User: The target is a PIN domain-containing protein from Bacillota.

Target sequence: MIYVVDTNVFSRSLNNLSLDVFGEDIYVPWSDGMNNGQIISVDEVYNELDNHWGASVAKNKRTKEGAWLHDHKSAFKNLTNEECKIVADIFKSKKFREGVKEKSLRNGTPEADAFLVAKAKIVSGIIVTDESNTKPNAEKIPNICVAFEVPYITKDDFYRVLKNISKGQAELDSVTVYRKLKCKENTA

Starting binder: MSAAVRERAERAREALERLKARGRKIPKDPNDILYAVLNPVFTEEEISQLRAQVKRIIEEVRR

Here is the predicted structure of the unmutated complex.
Amino acid sequence: MIYVVDTNVFSRSLNNLSLDVFGEDIYVPWSDGMNNGQIISVDEVYNELDNHWGASVAKNKRTKEGAWLHDHKSAFKNLTNEECKIVADIFKSKKFREGVKEKSLRNGTPEADAFLVAKAKIVSGIIVTDESNTKPNAEKIPNICVAFEVPYITKDDFYRVLKNISKGQAELDSVTVYRKLKCKENTA
Amino acid sequence: MSAAVRERAERAREALERLKARGRKIPKDPNDILYAVLNPVFTEEEISQLRAQVKRIIEEVRR
């Protein structure tokens, strides 16, 4: 099982659960999963994290969080051509395209959400997101997941997965959850 | 409350005290800590019991 992790899951974890306090609880198995290919993300997520945590600065100037991110850079993948085609399909929806433009203009950041869902679709992975979406017209990751039939779990579910990780394998002990309040554009 | 839930609550207290000693932010939401320390085989009832304990511990540590 491959888990594809959103920016906010990394950020909230590193901010709230320091590496030196929660190492055995979550960060050791998280590192193991990133090193064995069971936990991945995309380059756009690394770039967002780098802007905040300074993962790409000189080694002697890195925070513990920046160093941890840098040490796991190989888990942040580029998109394949096949995945790029899925991104194009996502942006055929006016709703998803317009939400991305507004976010890009405000923040100047790449559109990681579509890249994450496209990667997960192709690798048959599970998205890990800290976003909760109860509104059917939102353009957040859960709505894209529902539209493209990509399973997703929350950060809290992911921590349960981390505790079951053994070398070379992680099994989800909790359910994969689709939100009930789905965008109606995807019913056909 | 089972001994397993009590053990995880004490792990949570230990972690929160270490965060405080290091001058780190103490999360207000018990879920930010609970799922990091819980036993993955806990039932929803055990998770609910642990959440209540972690909420109380957060309030104590933040004082």
């Amino acid at each position: 099982m491959i888990y594809v992790v959103d920016t906010n899951v990394f950020s909230r974890s590193l901010n709230n659960l320091s590496l030196d306090v929660f190492g055995e609880d979550i960060y050791v198995p998280w590192s193991d999963g990133m090193n064995n290919g069971q936990i991945i993300s995309v380059d756009e997520v690394y770039n967002e994290l780098d802007n905040h945590w300074g993962a790409s600065v000189a080694k002697n100037k890195r925070t513990k969080e920046g160093a941890w991110l840098h040490d796991h850079k190989s888990a942040f993948k580029n998109l394949t051509n096949e995945e790029c085609k899925i991104v194009a399909d996502i942006f055929k929806s006016k709703k998803f395209r317009e939400g991305v433009k507004e976010k890009s203009l405000r923040n100047g950041t790449p559109e990681a959400d579509a890249f994450l869902v496209a990667k997960a679709k192709i690798v048959s992975g599970i998205i890990v997101t800290d976003e909760s979406n109860t509104k059917p017209n939102a353009e957040k990751i859960p709505n894209i997941c529902v539209a493209f039939e990509v399973p997703y779990i929350t950060k809290d579910d992911f921590y349960r997965v981390l505790k079951n990780i053994s070398k070379g394998q992680a099994e989800l002990d909790s359910v994969t959850v689709y939100r009930k309040l789905k965008c109606k554009e995807n019913t056909a | 409350m089972s001994a397993a839930v009590r053990e995880r609550a004490e792990r949570a207290r230990e972690a929160l005290e270490r965060l405080k000693a290091r001058g780190r932010k103490i999360p207000k939401d018990p879920n930010d800590i609970l799922y990091a320390v819980l036993n993955p085989v806990f039932t929803e009832e055990e998770i609910s019991q642990l959440r209540a304990q972690v909420k109380r511990i957060i309030e104590e540590v933040r004082r």

No binder here has been made or tested, and all structures and binding effects are predictions.

The first candidate changes leucine 38 to alanine, asparagine 39 to glutamate and arginine 62 to leucine. Leu38 grazes the target's Arg160 and Lys163, while the other two make no lasting contact. Is this favourable for binding?

Reply: Yes, it is predicted to be favourable, and it becomes the working design. Glu39 forms a salt bridge with the target's Lys167, Ala38 brushes Lys163, and Leu62 stays off the interface. The binder's Lys25 and Ile33 also gain contacts with the target's Asn16 and Leu17. The new charge pair plausibly helps, but no mutation is isolated.

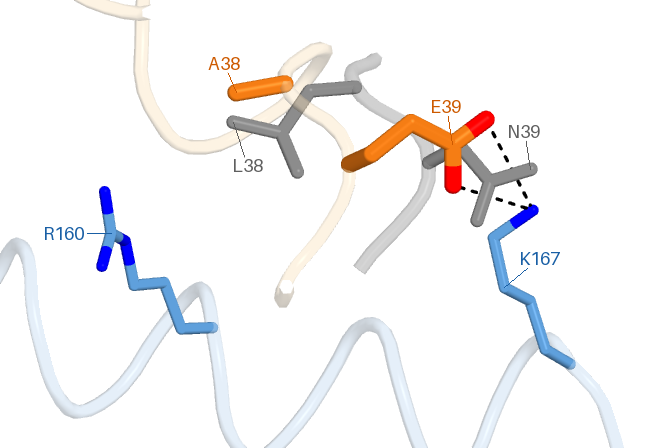
Leucine 38 to alanine and asparagine 39 to glutamate near the target's Arg160 and Lys167, with old side chains gray, new ones orange and target residues blue. Throughout, dashed lines are the polar contacts of just the one model drawn; the text goes by what most predictions agree on, which may be fewer bonds.

User: Pro40, in a binder loop, rests against the target's Arg160, Lys163 and Asn164. Would proline 40 to glycine be a gain or a loss?

Reply: A large predicted loss, with no reliable binding pose. Glycine probably gives up both the ring's packing surface and its stiffening of the loop.

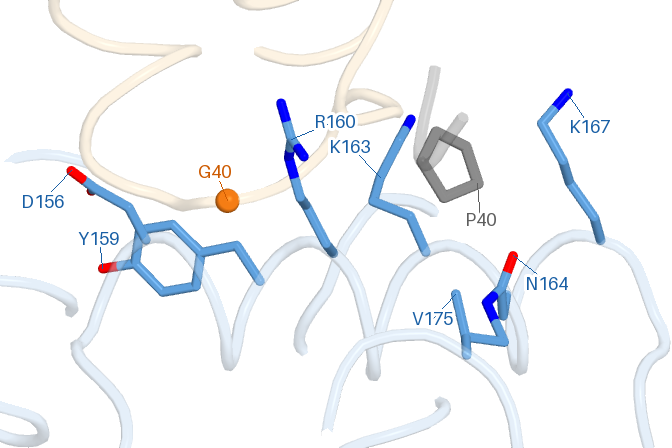
Proline 40 to glycine, overlaid on the earlier pose near the target's Arg160, Lys163 and Asn164.

User: Arg18, in the binder's first helix, touches the target's Val21 and hydrogen-bonds to the backbone of Asp20. How does arginine 18 to lysine affect the favourability of binding?

Reply: It goes up in the prediction, so Lys18 is carried forward. Lysine keeps the Val21 contact without the hydrogen bond, suggesting that packing matters more here.

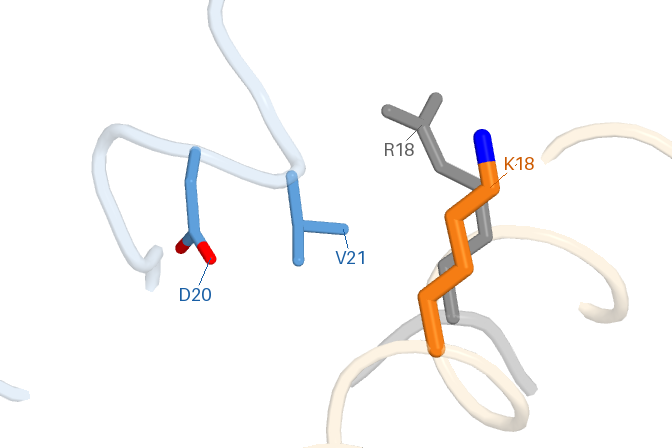
Arginine 18 to lysine beside the target's Asp20 and Val21.

User: The binder's loop residue Lys25 hydrogen-bonds to the target's Asn16. Where does lysine 25 to tyrosine land relative to the working design?

Reply: Far below it in predicted binding. No dependable pose emerges, so there are no new contacts to explain the drop.

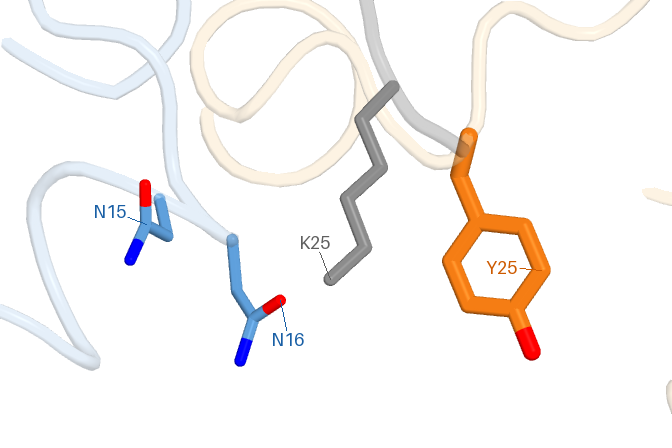
Lysine 25 to tyrosine, overlaid on the earlier pose near the target's Asn15 and Asn16.

User: Next come leucine 19 to isoleucine, arginine 24 to serine and valine 37 to aspartate. On the target, Leu19 packs against Val21 and Phe22, Arg24 hydrogen-bonds to Ser18, and Val37 skims Phe22, Asp25 and Lys163. A help or a hindrance?

Reply: A major hindrance, as modelled, leaving the pose uncertain. Reshaping a hydrophobic contact, shortening the arginine or putting a negative charge near the target's Phe22 and Asp25 could each contribute.

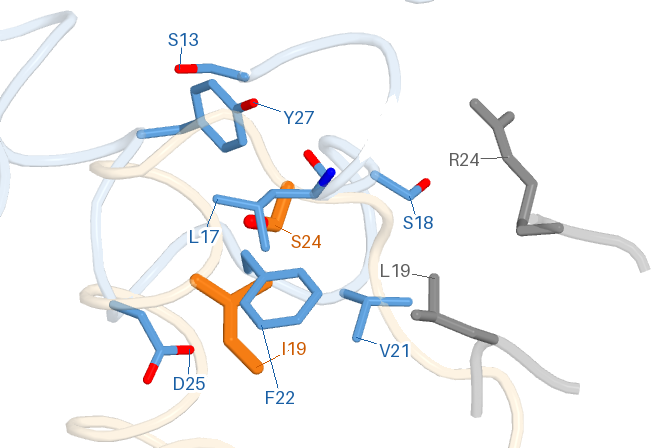
Arginine 24 to serine and leucine 19 to isoleucine, overlaid on the earlier pose near the target's Ser18, Val21 and Phe22.

User: Consider isoleucine 33 to leucine, glutamate 39 to alanine and proline 40 to tyrosine. Ile33, in the second helix, touches the target's Leu17, Glu39 pairs with its Lys167, and Pro40 lies against its Arg160, Lys163 and Asn164. Is that favourable?

Reply: No, it is computed to be strongly unfavourable, without a convincing pose. Losing the salt bridge and the rigid proline together may be costly, though the effects cannot be separated.

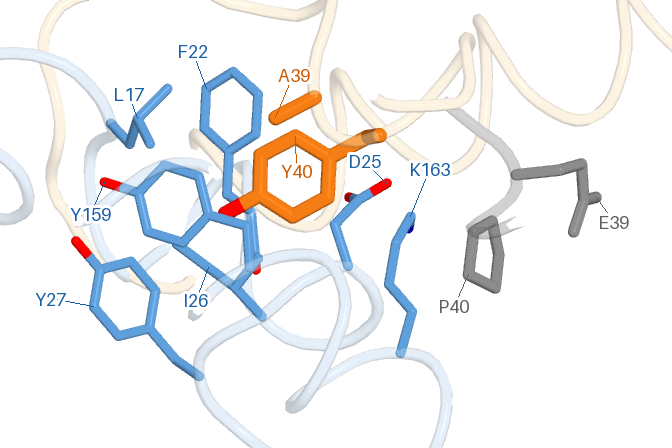
Proline 40 to tyrosine and glutamate 39 to alanine, overlaid on the earlier pose with the target's Tyr159 and Lys163.

User: Would proline 27 to tyrosine, isoleucine 33 to tryptophan and alanine 38 to aspartate be a gain or a loss? Pro27 grazes the target's Asn16, Ile33 meets its Leu17, and Ala38 brushes its Lys163.

Reply: A heavy predicted loss, and the binder finds no credible placement. Two bulky rings may crowd the target's loop, but the aspartate could also be responsible.

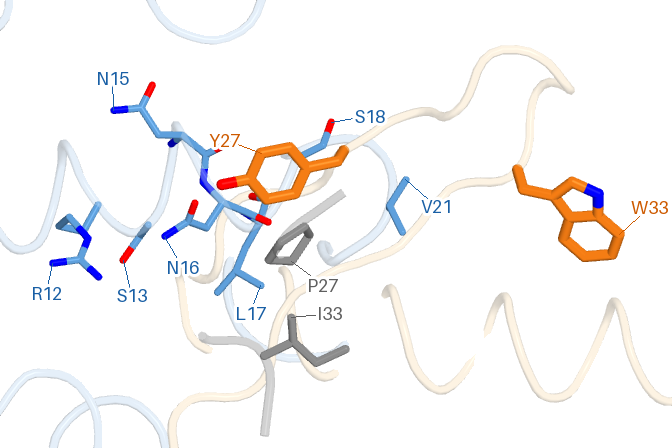
Isoleucine 33 to tryptophan and proline 27 to tyrosine, overlaid on the earlier pose near the target's Asn16 and Leu17.

User: Ser2, at the binder's tip, makes no stable target contact. What does serine 2 to threonine do to the favourability of binding?

Reply: It is essentially unaffected in the prediction. Threonine is also away from the target, which likely explains this, and Ser2 stays.

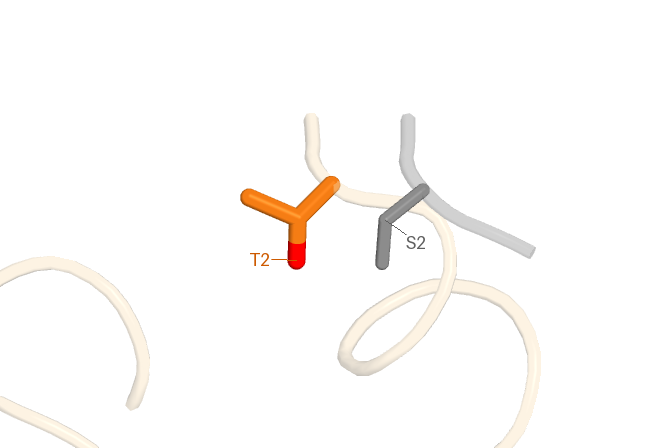
Serine 2 to threonine, with no target residue close enough to draw.

User: The binder's Lys18 leans on the target's Val21. Where does lysine 18 to leucine land?

Reply: Above the working design in predicted binding, so it takes over. Leu18 keeps that contact, although the binder's Asp32 loses a salt bridge with the target's Arg12. A nonpolar side chain probably suits valine better than either charged one does.

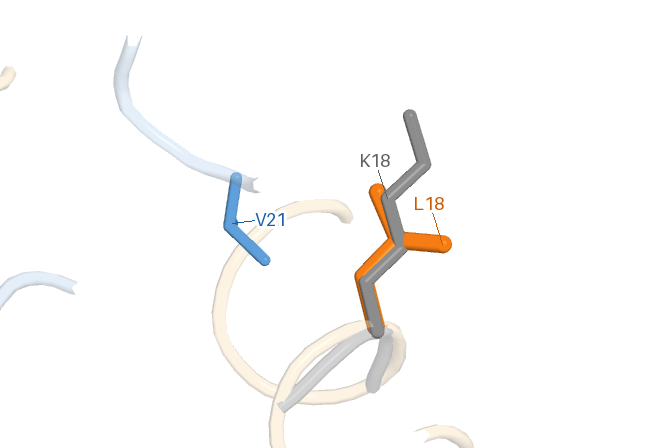
Lysine 18 to leucine beside the target's Val21.

User: What is the verdict on leucine 18 to lysine, arginine 22 to glutamate and proline 40 to glycine? On the target, Leu18 touches Val21, Arg22 makes a salt bridge and a backbone hydrogen bond with Asp20, and Pro40 meets Lys163 and Asn164.

Reply: A severe predicted hindrance, with no trustworthy pose. Lys18 and Gly40 each fare worse than the residues they replace in single comparisons, and Glu22 might also repel the target's Asp20.

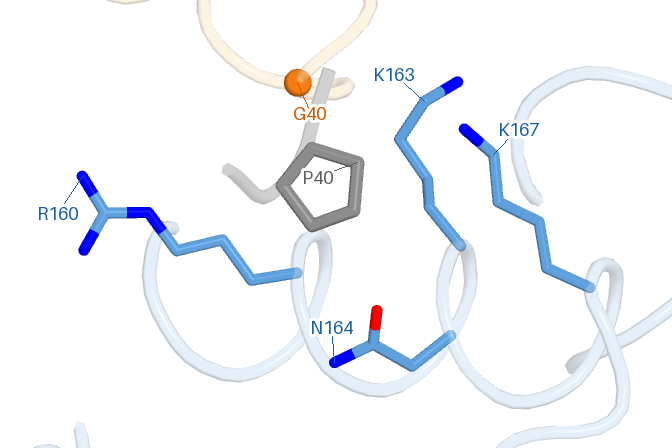
Proline 40 to glycine, overlaid on the earlier pose near the target's Lys163 and Asn164.

User: The binder's Leu19 sits against the target's Val21 and Phe22. Is leucine 19 to tyrosine favourable?

Reply: No, it is predicted to be very unfavourable. Tyr19 keeps both contacts and adds hydrogen bonds to the backbone of the target's Asn16 and Ser18. However, the binder's Arg22 loses its hydrogen bond to the target's Asp20, and Arg24 trades its salt bridge with Asp20 for backbone bonds elsewhere. The larger ring may displace its neighbours.

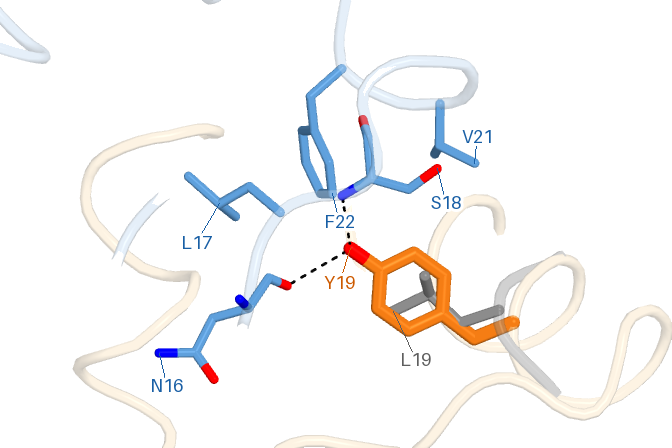
Leucine 19 to tyrosine among the target's Asn16, Ser18, Val21 and Phe22.

User: With Leu18 in place, Pro40 still contacts the target's Lys163 and Asn164. Is proline 40 to glycine alone a gain or a loss now?

Reply: Again a large computed loss, with an unresolved pose. Better packing at position 18 apparently cannot replace the proline.

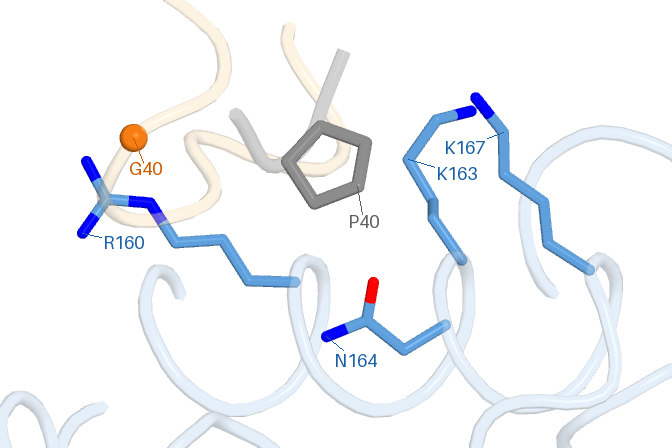
Proline 40 to glycine, overlaid on the earlier pose beside the target's Arg160, Lys163, Asn164 and Lys167.

User: The binder's Ile33 now touches the target's Leu17 and Phe22. How does isoleucine 33 to valine affect favourability?

Reply: Predicted binding is about unchanged, and Ile33 stays. The shorter valine keeps only the Phe22 contact, while the binder's Asp32 gains polar links to the target's Arg12, Asn16 and Lys155, perhaps compensating.

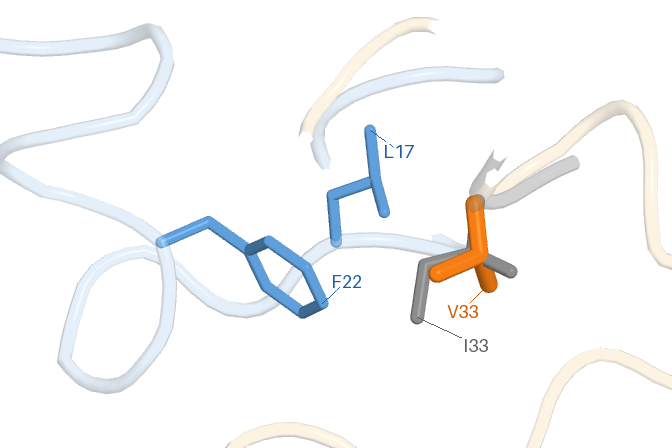
Isoleucine 33 to valine beside the target's Leu17 and Phe22.

User: Lys25 still hydrogen-bonds to the target's Asn16. Where does lysine 25 to tyrosine land in the Leu18 design?

Reply: On par in the prediction, so Lys25 remains. Tyr25 packs against Asn16 instead of bonding to it. The same mutation fares far worse alongside Lys18, so its effect seems to depend on the rest of the binder, for reasons the contacts do not reveal.

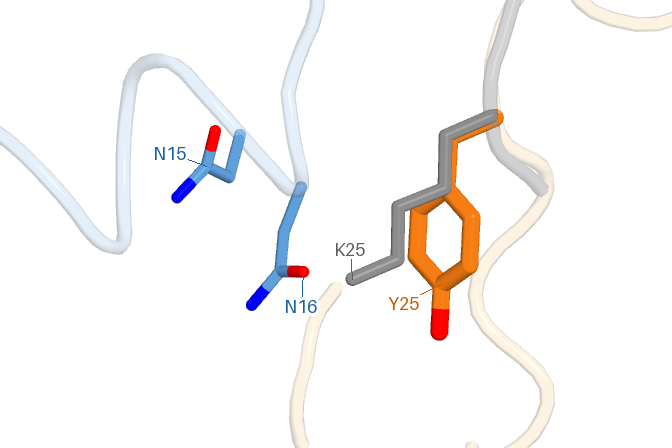
Lysine 25 to tyrosine near the target's Asn15 and Asn16.

User: Do arginine 22 to glutamate, isoleucine 33 to valine and proline 40 to glycine help or hinder? On the target, Arg22 binds Asp20, Ile33 touches Leu17 and Phe22, and Pro40 meets Lys163 and Asn164.

Reply: They are predicted to hinder greatly. Glu22 puts a like charge beside the target's Asp20, Val33 only grazes Leu17, and Gly40 has just faint contacts. Val33 alone is neutral and Gly40 alone is very damaging, so the glycine could explain the drop, with repulsion possibly adding to it.

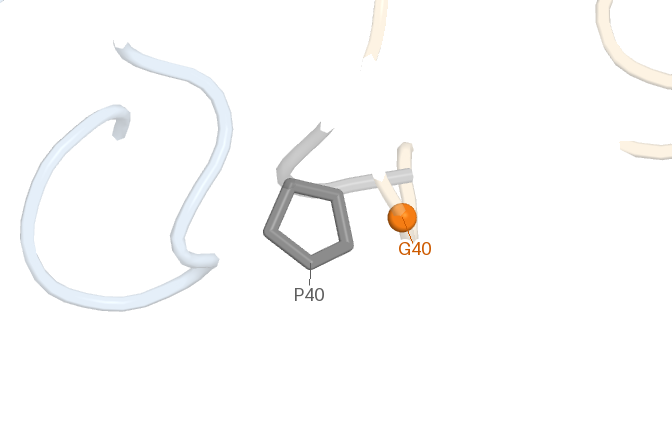
Proline 40 to glycine, with the old binder overlaid on the new pose and no target residue close enough to draw.

User: Which design comes out best overall?

Reply: The one carrying Leu18, Ala38, Glu39 and Leu62. It has a confident modelled interface and is predicted to bind far better than the starting binder.

Final sequence: MSAAVRERAERAREALELLKARGRKIPKDPNDILYAVAEPVFTEEEISQLRAQVKRIIEEVLR

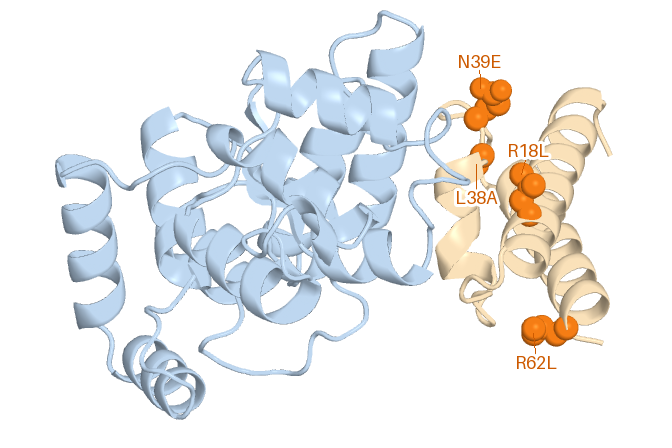
The final complex, with the target pale blue, the binder pale orange and side chains that differ from the start as orange spheres.

User: What does this target want from a binder?

Reply: The predictions favour nonpolar side chains against the target's Leu17, Val21 and Phe22. The binder supplies Ala15, Leu18, Leu19, Ile33 and Ala36, with valine tolerated at 33.

Around that patch, the modelled interface pairs opposite charges: the binder's Arg11 with the target's Asp25, Arg22 and Arg24 with Asp20, and Glu39 with Lys167, though none is varied alone. The binder's Tyr35 lies against the target's Asp156, Tyr159 and Arg160, and a rigid proline is favoured at 40, against the target's Lys163 and Asn164.

The predictions argue most clearly against glycine at binder position 40 and tyrosine at 19, despite that tyrosine's extra hydrogen bonds. Tyrosine at 25 is neutral at best, and an acid at 22 or tryptophan at 33 is suspect, although both appear only in combinations.